# Point mutants of a minibinder against a GntR-family regulator

The target was a GntR-family DNA-binding transcriptional regulator from Bacillota, possibly a single domain of it.

Target sequence: MKVSLKQQAYQTIRTKILNCEYAPNSYLNEEQLCKEINVSRTPVRDALSRLEQENLIKILPKKGVVVAPLNINEINMIYETRVLLEPYILATYGNRIDDDHFNKLKNIISESDSLIKLVTTSSSADLTRIHELDDAFHKLIVCSSENPYFIQCYKNMSAQNTRLRILSGSLNKDRLEKTQIEHIEIANEIIKRNYKKAADTLEAHLMASKDAAFNVILSGGFEL

Starting binder sequence: MTREQQYLRELERLDRLLARIVDRMIELDIDFSDPNDPLVRINRRLLRAWLRVLREYRAWRARQ

A model of the two together, with the target as the first chain:
Amino acid sequence: MKVSLKQQAYQTIRTKILNCEYAPNSYLNEEQLCKEINVSRTPVRDALSRLEQENLIKILPKKGVVVAPLNINEINMIYETRVLLEPYILATYGNRIDDDHFNKLKNIISESDSLIKLVTTSSSADLTRIHELDDAFHKLIVCSSENPYFIQCYKNMSAQNTRLRILSGSLNKDRLEKTQIEHIEIANEIIKRNYKKAADTLEAHLMASKDAAFNVILSGGFEL
Amino acid sequence: MTREQQYLRELERLDRLLARIVDRMIELDIDFSDPNDPLVRINRRLLRAWLRVLREYRAWRARQ
């Protein structure tokens, strides 16, 4: 098999964190993790180091980790940041998206389309993959800035945004299909080199995504 | 308030309480594995409540 024990441990733990099977703020004993995923200590430690770099866990001085908190009210703050960041990057640096990068965007859209078309009753793993592909689409745009501060900002909120979208169920099949149309529209403007229009389309997409998330999340501590 | 909003509001409330307790436990250098520590007991109780609400929400959502 091609997948190393380290990569297997990483993927298993990450999926369980993203789908909240490992609860936010929960303590995970290192030995218990090894037992649950049937992998020895060394590959688990390597996986945990990677997960900490992604801000999905915090490694404790004494053996173990705490799963990062999930602030359900955080959706407003994430989308405020995304609306300021992503359209600006696309308008300013979109010309850095060369043919190779554009083909990656197309492949992301194609894989997501295939998964959405199979959705009559989505498994948790399929929805996780669909949300990861959505993240990959936006991340590729942000990375075109080649600005490590923009990229780090996006990365810091990326996993939390994914967890919130999975938990809330904010994307149903209709919204997933609309998301596909919106991604295709953005890509069409990018290939036409209409970066200002691509950015405007991206902003509208982000506002629609925020609205979808709010249809299922209470405005407890945060007013819209 | 819709049934979905009720679930998400309760998950949010429990998540905020959990975050505060975990931060406090880290500040005090609590052994997270010690079942007799009062803060560990509170953390476990809140986690069980959070998990119960999440399971109920996911089951409810699967039927919609």

All structures and outcomes reported here were predicted by computation, and none was measured.

## D29Q

D29Q lowered predicted affinity relative to the starting design, which served as the reference. Binder D29 lay in the loop between the two helices and grazed target K62. The mutant could not be placed reliably on the target, so its contacts were unknown. Removing a negative charge near a lysine may have cost some electrostatic attraction.

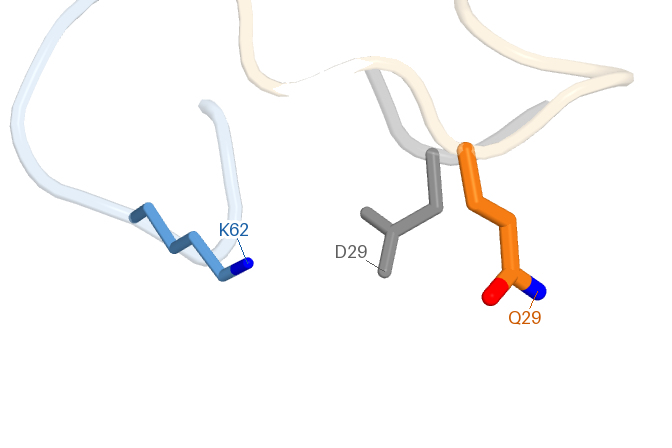
D29Q near target K62, overlaid on the reference pose, with the old side chain gray, the new one orange and target residues blue. In every panel, a dashed line is a polar contact in that particular model; a bond that most other predictions lack is treated as absent in the text.

## I26F

Predicted affinity fell sharply with I26F, and isoleucine was retained. In the reference, this helix 1 residue made marginal contact with K58 on a target strand. No dependable binding geometry emerged for the mutant, possibly because the larger, rigid ring did not fit against the strand.

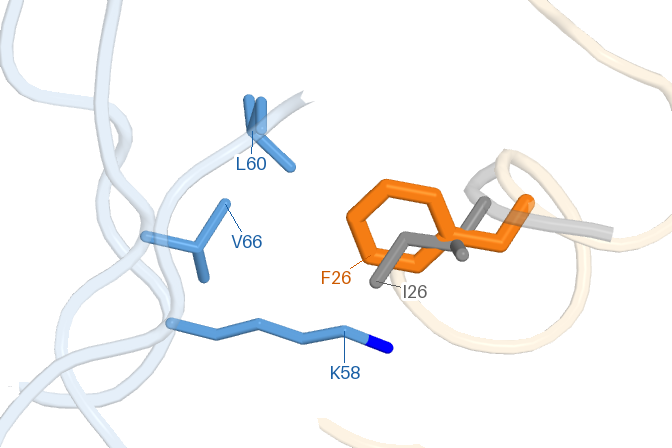
I26F overlaid on the reference pose, beside target K58, L60 and V66.

## R61I

R61I, near the end of helix 2, was predicted to impair binding. The arginine had rested against target G169, whereas the mutant's placement was uncertain. A short, branched side chain may have been less able to reach this target loop.

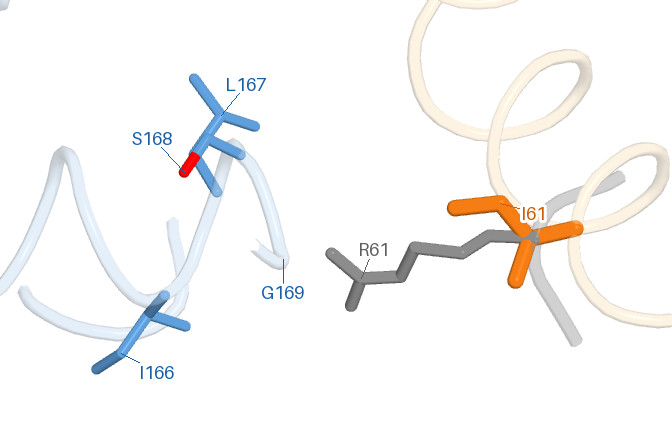
R61I overlaid on the reference pose, with target I166, L167, S168 and G169.

## L47E

L47E produced a large predicted gain and became the reference. Both leucine and glutamate lay against target S26 from helix 2, but new contacts appeared on helix 1. Binder E12 formed a hydrogen bond to the backbone of target I72, and binder D15 and A19 met target P69. Glutamate plausibly suited the polar serine better while keeping enough length to reach it, which may have let the whole binder settle more favorably.

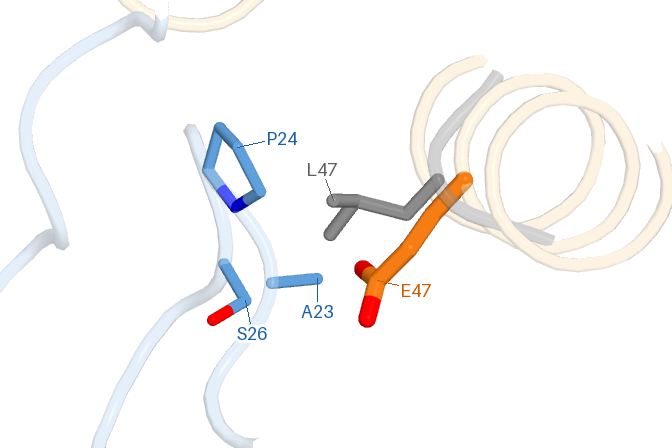
L47E beside target A23, P24 and S26.

## S33G

Adding S33G to the L47E reference led to a predicted loss. This loop serine had no persistent target contact in the reference, and glycine only brushed target Y27. Binder F32 gained contact with target K63, while binder D15 and A19 lost their packing against target P69. A more flexible loop may have shifted the seating of helix 1.

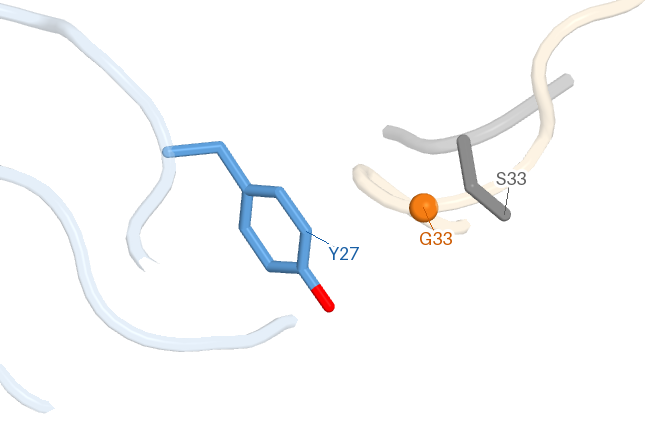
S33G near target Y27.

## A19N

Predicted affinity was lower with A19N. Alanine had fitted against target P69 from helix 1, whereas asparagine only skimmed target N25 and P69. Hydrogen bonds to the target backbone were rearranged: those from binder E12 to target I72 and binder R61 to target L167 disappeared, while binder N43 bonded to target N25 and binder R61 to target G169. The proline ring appeared to favor a small nonpolar neighbor.

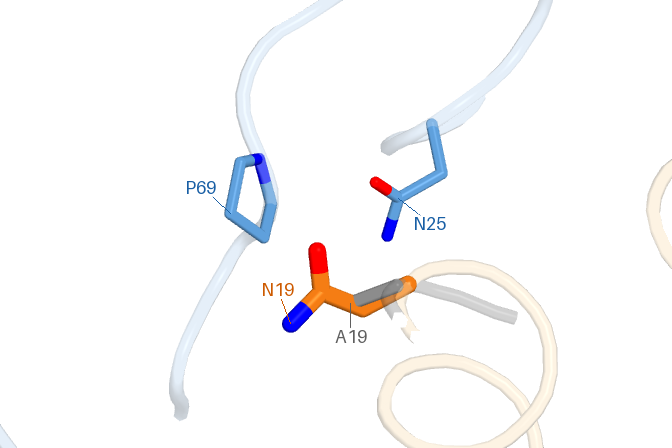
A19N with target N25 and P69.

## Y57H

The helix 2 mutation Y57H also reduced predicted affinity. Tyrosine had lightly contacted target L167 and V216, and the smaller histidine kept only the touch on L167. Binder D15 gained target P24 and binder F32 engaged target K63, but binder D15 and A19 lost their packing on target P69. The tyrosine may therefore have helped position the binder despite its sparse direct contacts.

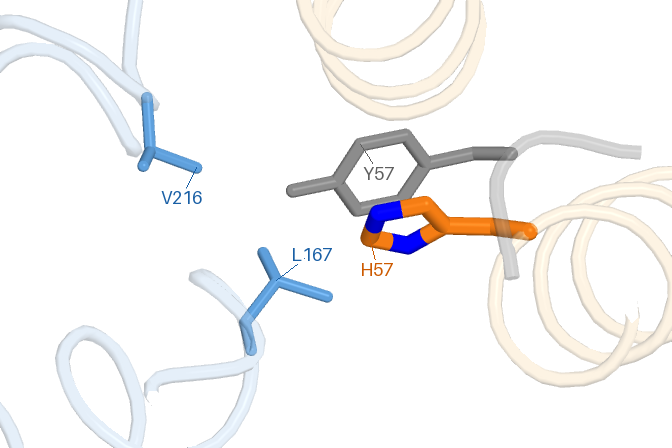
Y57H beside target L167 and V216.

## E47D

E47D caused a large predicted loss, so glutamate stayed. Binder E47 had lain against target S26, and the aspartate mutant yielded no trustworthy pose. Since aspartate has the same charge but is one methylene shorter, the benefit of glutamate probably depended on reach as well as polarity. Aspartate's weaker tendency to form helices may have contributed.

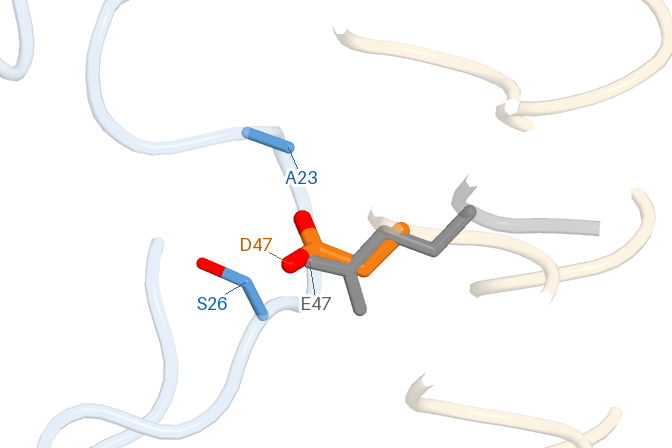
E47D near target A23 and S26.

## L54I

Predicted affinity fell with L54I in helix 2. Both isomers made only glancing contact with target C20 and L167, so the local contacts did not explain the result. Farther away, binder F32 picked up target K63 and binder A19 lost its packing against target P69.

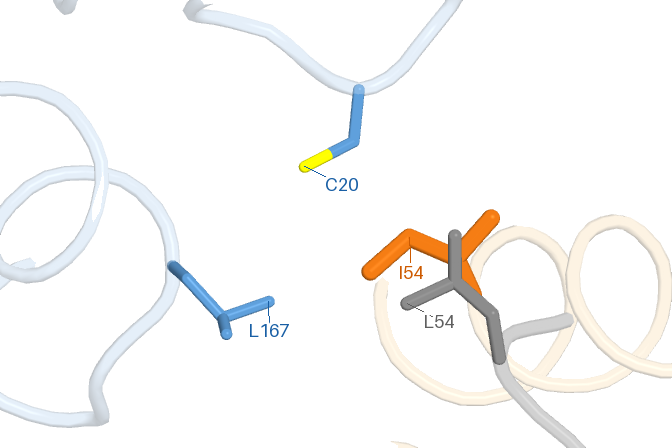
L54I with target C20 and L167.

## D15N

D15N was predicted to impair binding severely. From helix 1, binder D15 had hydrogen-bonded to target N25 and to the backbone of target L70 and N71, while nestling against P69 and L70. Asparagine kept bonds to target N25 and L70 but lost the N71 bond, the backbone bond with N25 and the packing. Binder E4, A19 and L51 also lost contacts, and gains at binder F32 and N43 did not compensate. A carboxylate accepts hydrogen bonds through both oxygens, which probably suited this loop better than an amide.

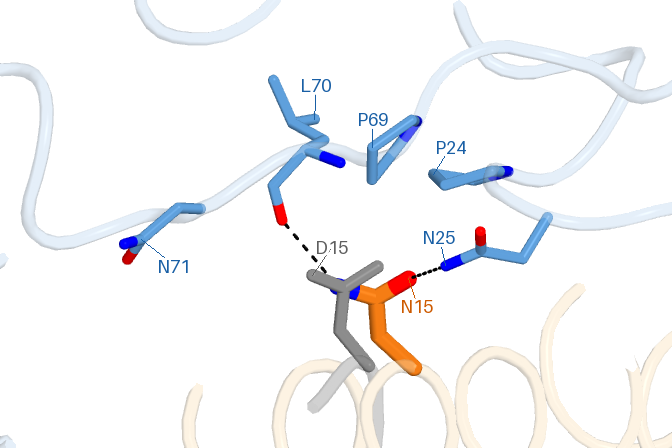
D15N among target P24, N25, P69, L70 and N71.

## E12D

Predicted affinity rose with E12D, making L47E+E12D the reference. The shorter helix 1 side chain still lay against target I72 but no longer hydrogen-bonded to its backbone, and binder R61 lost its bond to the backbone of target L167. These contact changes did not account for the gain. One possibility was that a compact acid fitted more easily beside this part of the target.

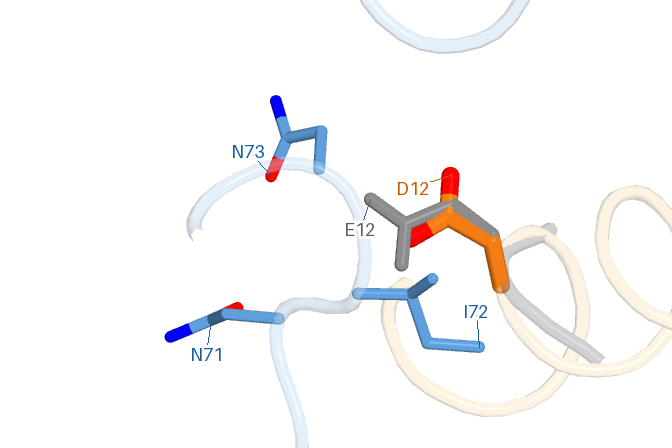
E12D beside target N71, I72 and N73.

## L39D

L39D left predicted affinity essentially unchanged and was not carried forward. Neither residue at this helix 2 position made lasting contact with the target, which probably explained why an added charge was tolerated. A new hydrogen bond between binder Q5 and target S219 brought no evident benefit.

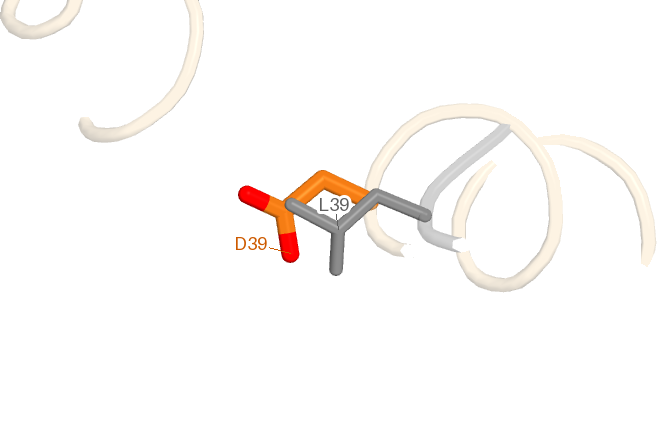
L39D, with no target residue close enough to be drawn.

## D12I

D12I lowered predicted affinity markedly. Isoleucine preserved the contact with target I72 and added target F222, but binder D15 lost its bond to the backbone of target N71, and binder A19 no longer sat against target P69. Extra hydrophobic contact apparently could not replace an acidic side chain here, perhaps because the branched residue disturbed the neighboring D15 network.

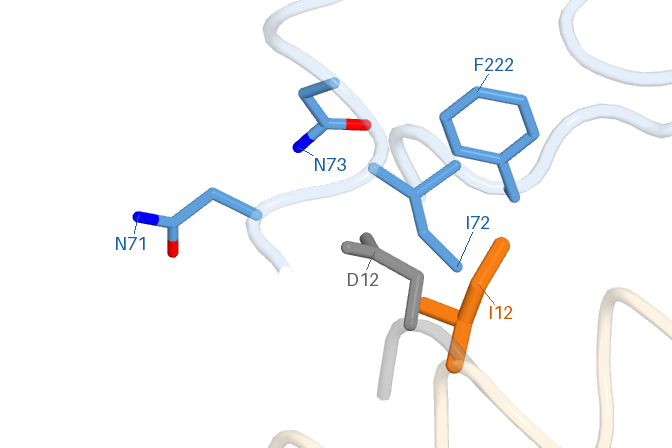
D12I with target N71, I72, N73 and F222.

## F32I

A large predicted loss followed F32I. The loop phenylalanine had spanned target Y27, L60 and V66. Isoleucine kept target Y27 and reached K63, but gave up L60 and V66 on the target's strands. New contacts from binder R9 and D12 to target F222 did not offset this. The broad aromatic ring seemed necessary to cover the hydrophobic patch.

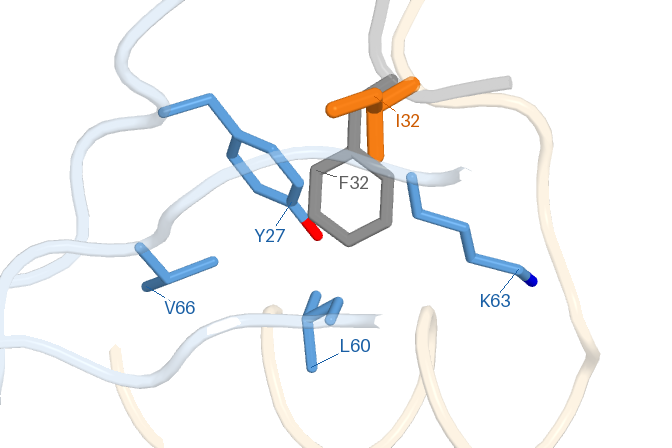
F32I among target Y27, L60, K63 and V66.

## R61M

Predicted affinity was about the same with R61M, and the reference kept arginine. Methionine maintained contact with target G169 but lacked arginine's hydrogen bonds to the backbone of target S168 and G169. Binder Y57 bonded to the S168 backbone instead. Together with R61I, which was made in an earlier background, this suggested that a long, flexible side chain mattered more than positive charge.

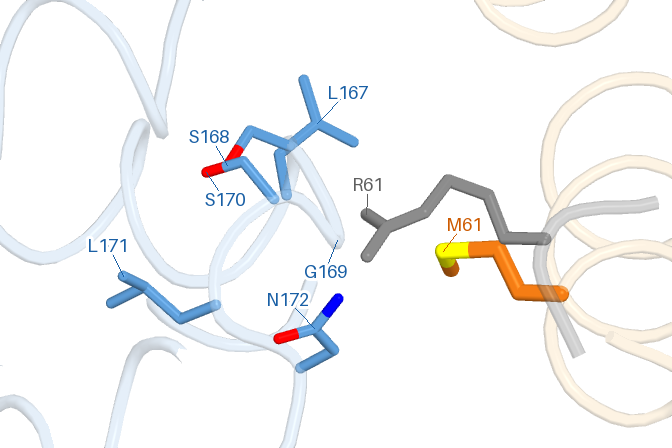
R61M beside the target segment from L167 to N172.

## D15N in the L47E+E12D background

Repeated in the newer reference, D15N again made predicted affinity much lower. Asparagine retained bonds to target N25 and L70 and met P24, but lost the N71 bond, the backbone bond with N25 and the packing against P69 and L70. Binder L8, L18 and A19 shed contacts as well. The preference for aspartate thus held with either acid at binder position 12.

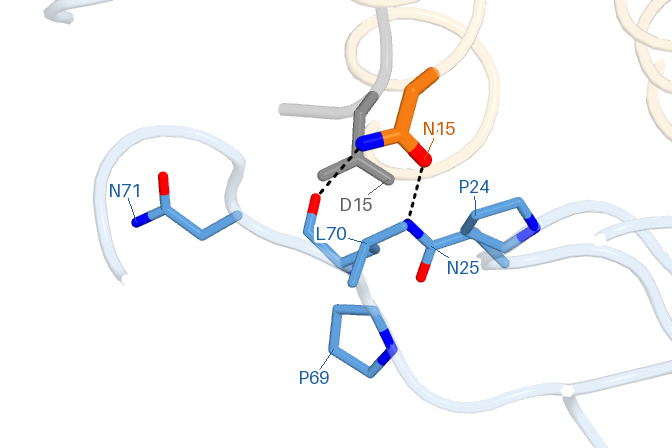
D15N in the L47E+E12D background, with target P24, N25, P69, L70 and N71.

## R9K

R9K was predicted to be roughly neutral for binding and was not adopted. The helix 1 arginine had no consistent target partner in the reference, whereas lysine lay against target E223. Despite the opposite charges, this contact seemed to add little, perhaps because it involved the end of the target chain.

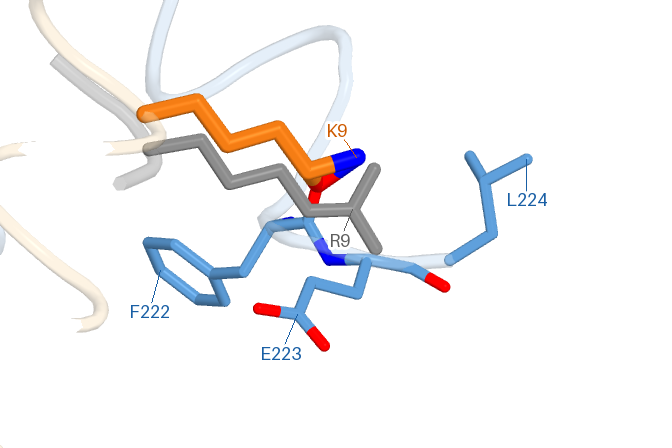
R9K near target F222, E223 and L224.

## L18G

L18G was predicted to improve binding and became the reference. Leucine had pressed against target N25 from helix 1, and glycine left only a faint contact. Binder D15 gained target P24, binder Q5 hydrogen-bonded to target S219, and the backbones of binder F32 and target K63 bonded to each other, while binder L8 lost target L167. Removing bulk may have eased the fit around target N25, although glycine usually destabilizes helices. Each new contact had also appeared in mutants with no predicted gain, so none explained the result alone.

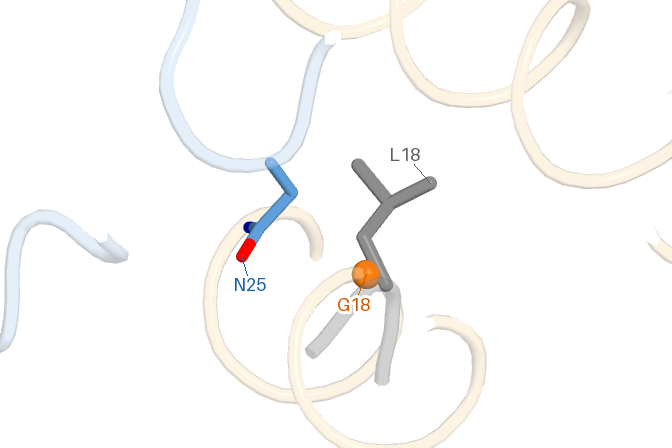
L18G beside target N25.

## The final design and the target's preferences

The best design was L47E+E12D+L18G. Its predicted affinity was far higher than that of the starting design, and its interface was modelled with confidence.

Final binder sequence: MTREQQYLRELDRLDRLGARIVDRMIELDIDFSDPNDPLVRINRRLERAWLRVLREYRAWRARQ

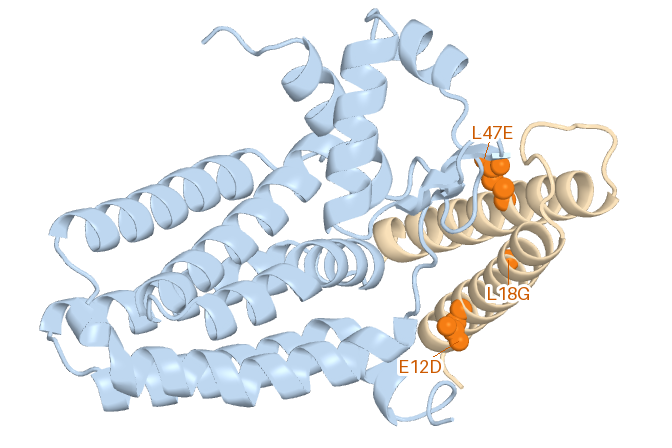
The final complex, with the target pale blue, the binder pale orange and side chains that differ from the start as orange spheres.

On binder helix 1, the predictions favored aspartate at position 15, where it linked target N25 to the backbone of target L70 and N71. Around it they preferred compact residues: a short acid at 12 against target I72, glycine over leucine at 18 near target N25, and alanine at 19 against target P69. In the binder loop, they favored aromatic F32 across target Y27, L60 and V66, along with S33 and acidic D29, which formed a salt bridge with target K63 in the final model.

On helix 2, they favored glutamate at 47 beside target S26, leucine at 54, tyrosine at 57 and a long side chain, arginine or methionine, at 61 against target G169. Binder L8 and W50 also supplied nonpolar contacts, around target I217 and P24 respectively, but were never varied. Binder positions 9 and 39 tolerated the mutations tried.

The predictions argued most strongly against neutralizing binder D15, shortening E47, placing isoleucine at 12 or 32, and enlarging I26 to phenylalanine. They generally disfavored mutations that drew helix 1 away from target P69, even when new contacts formed elsewhere.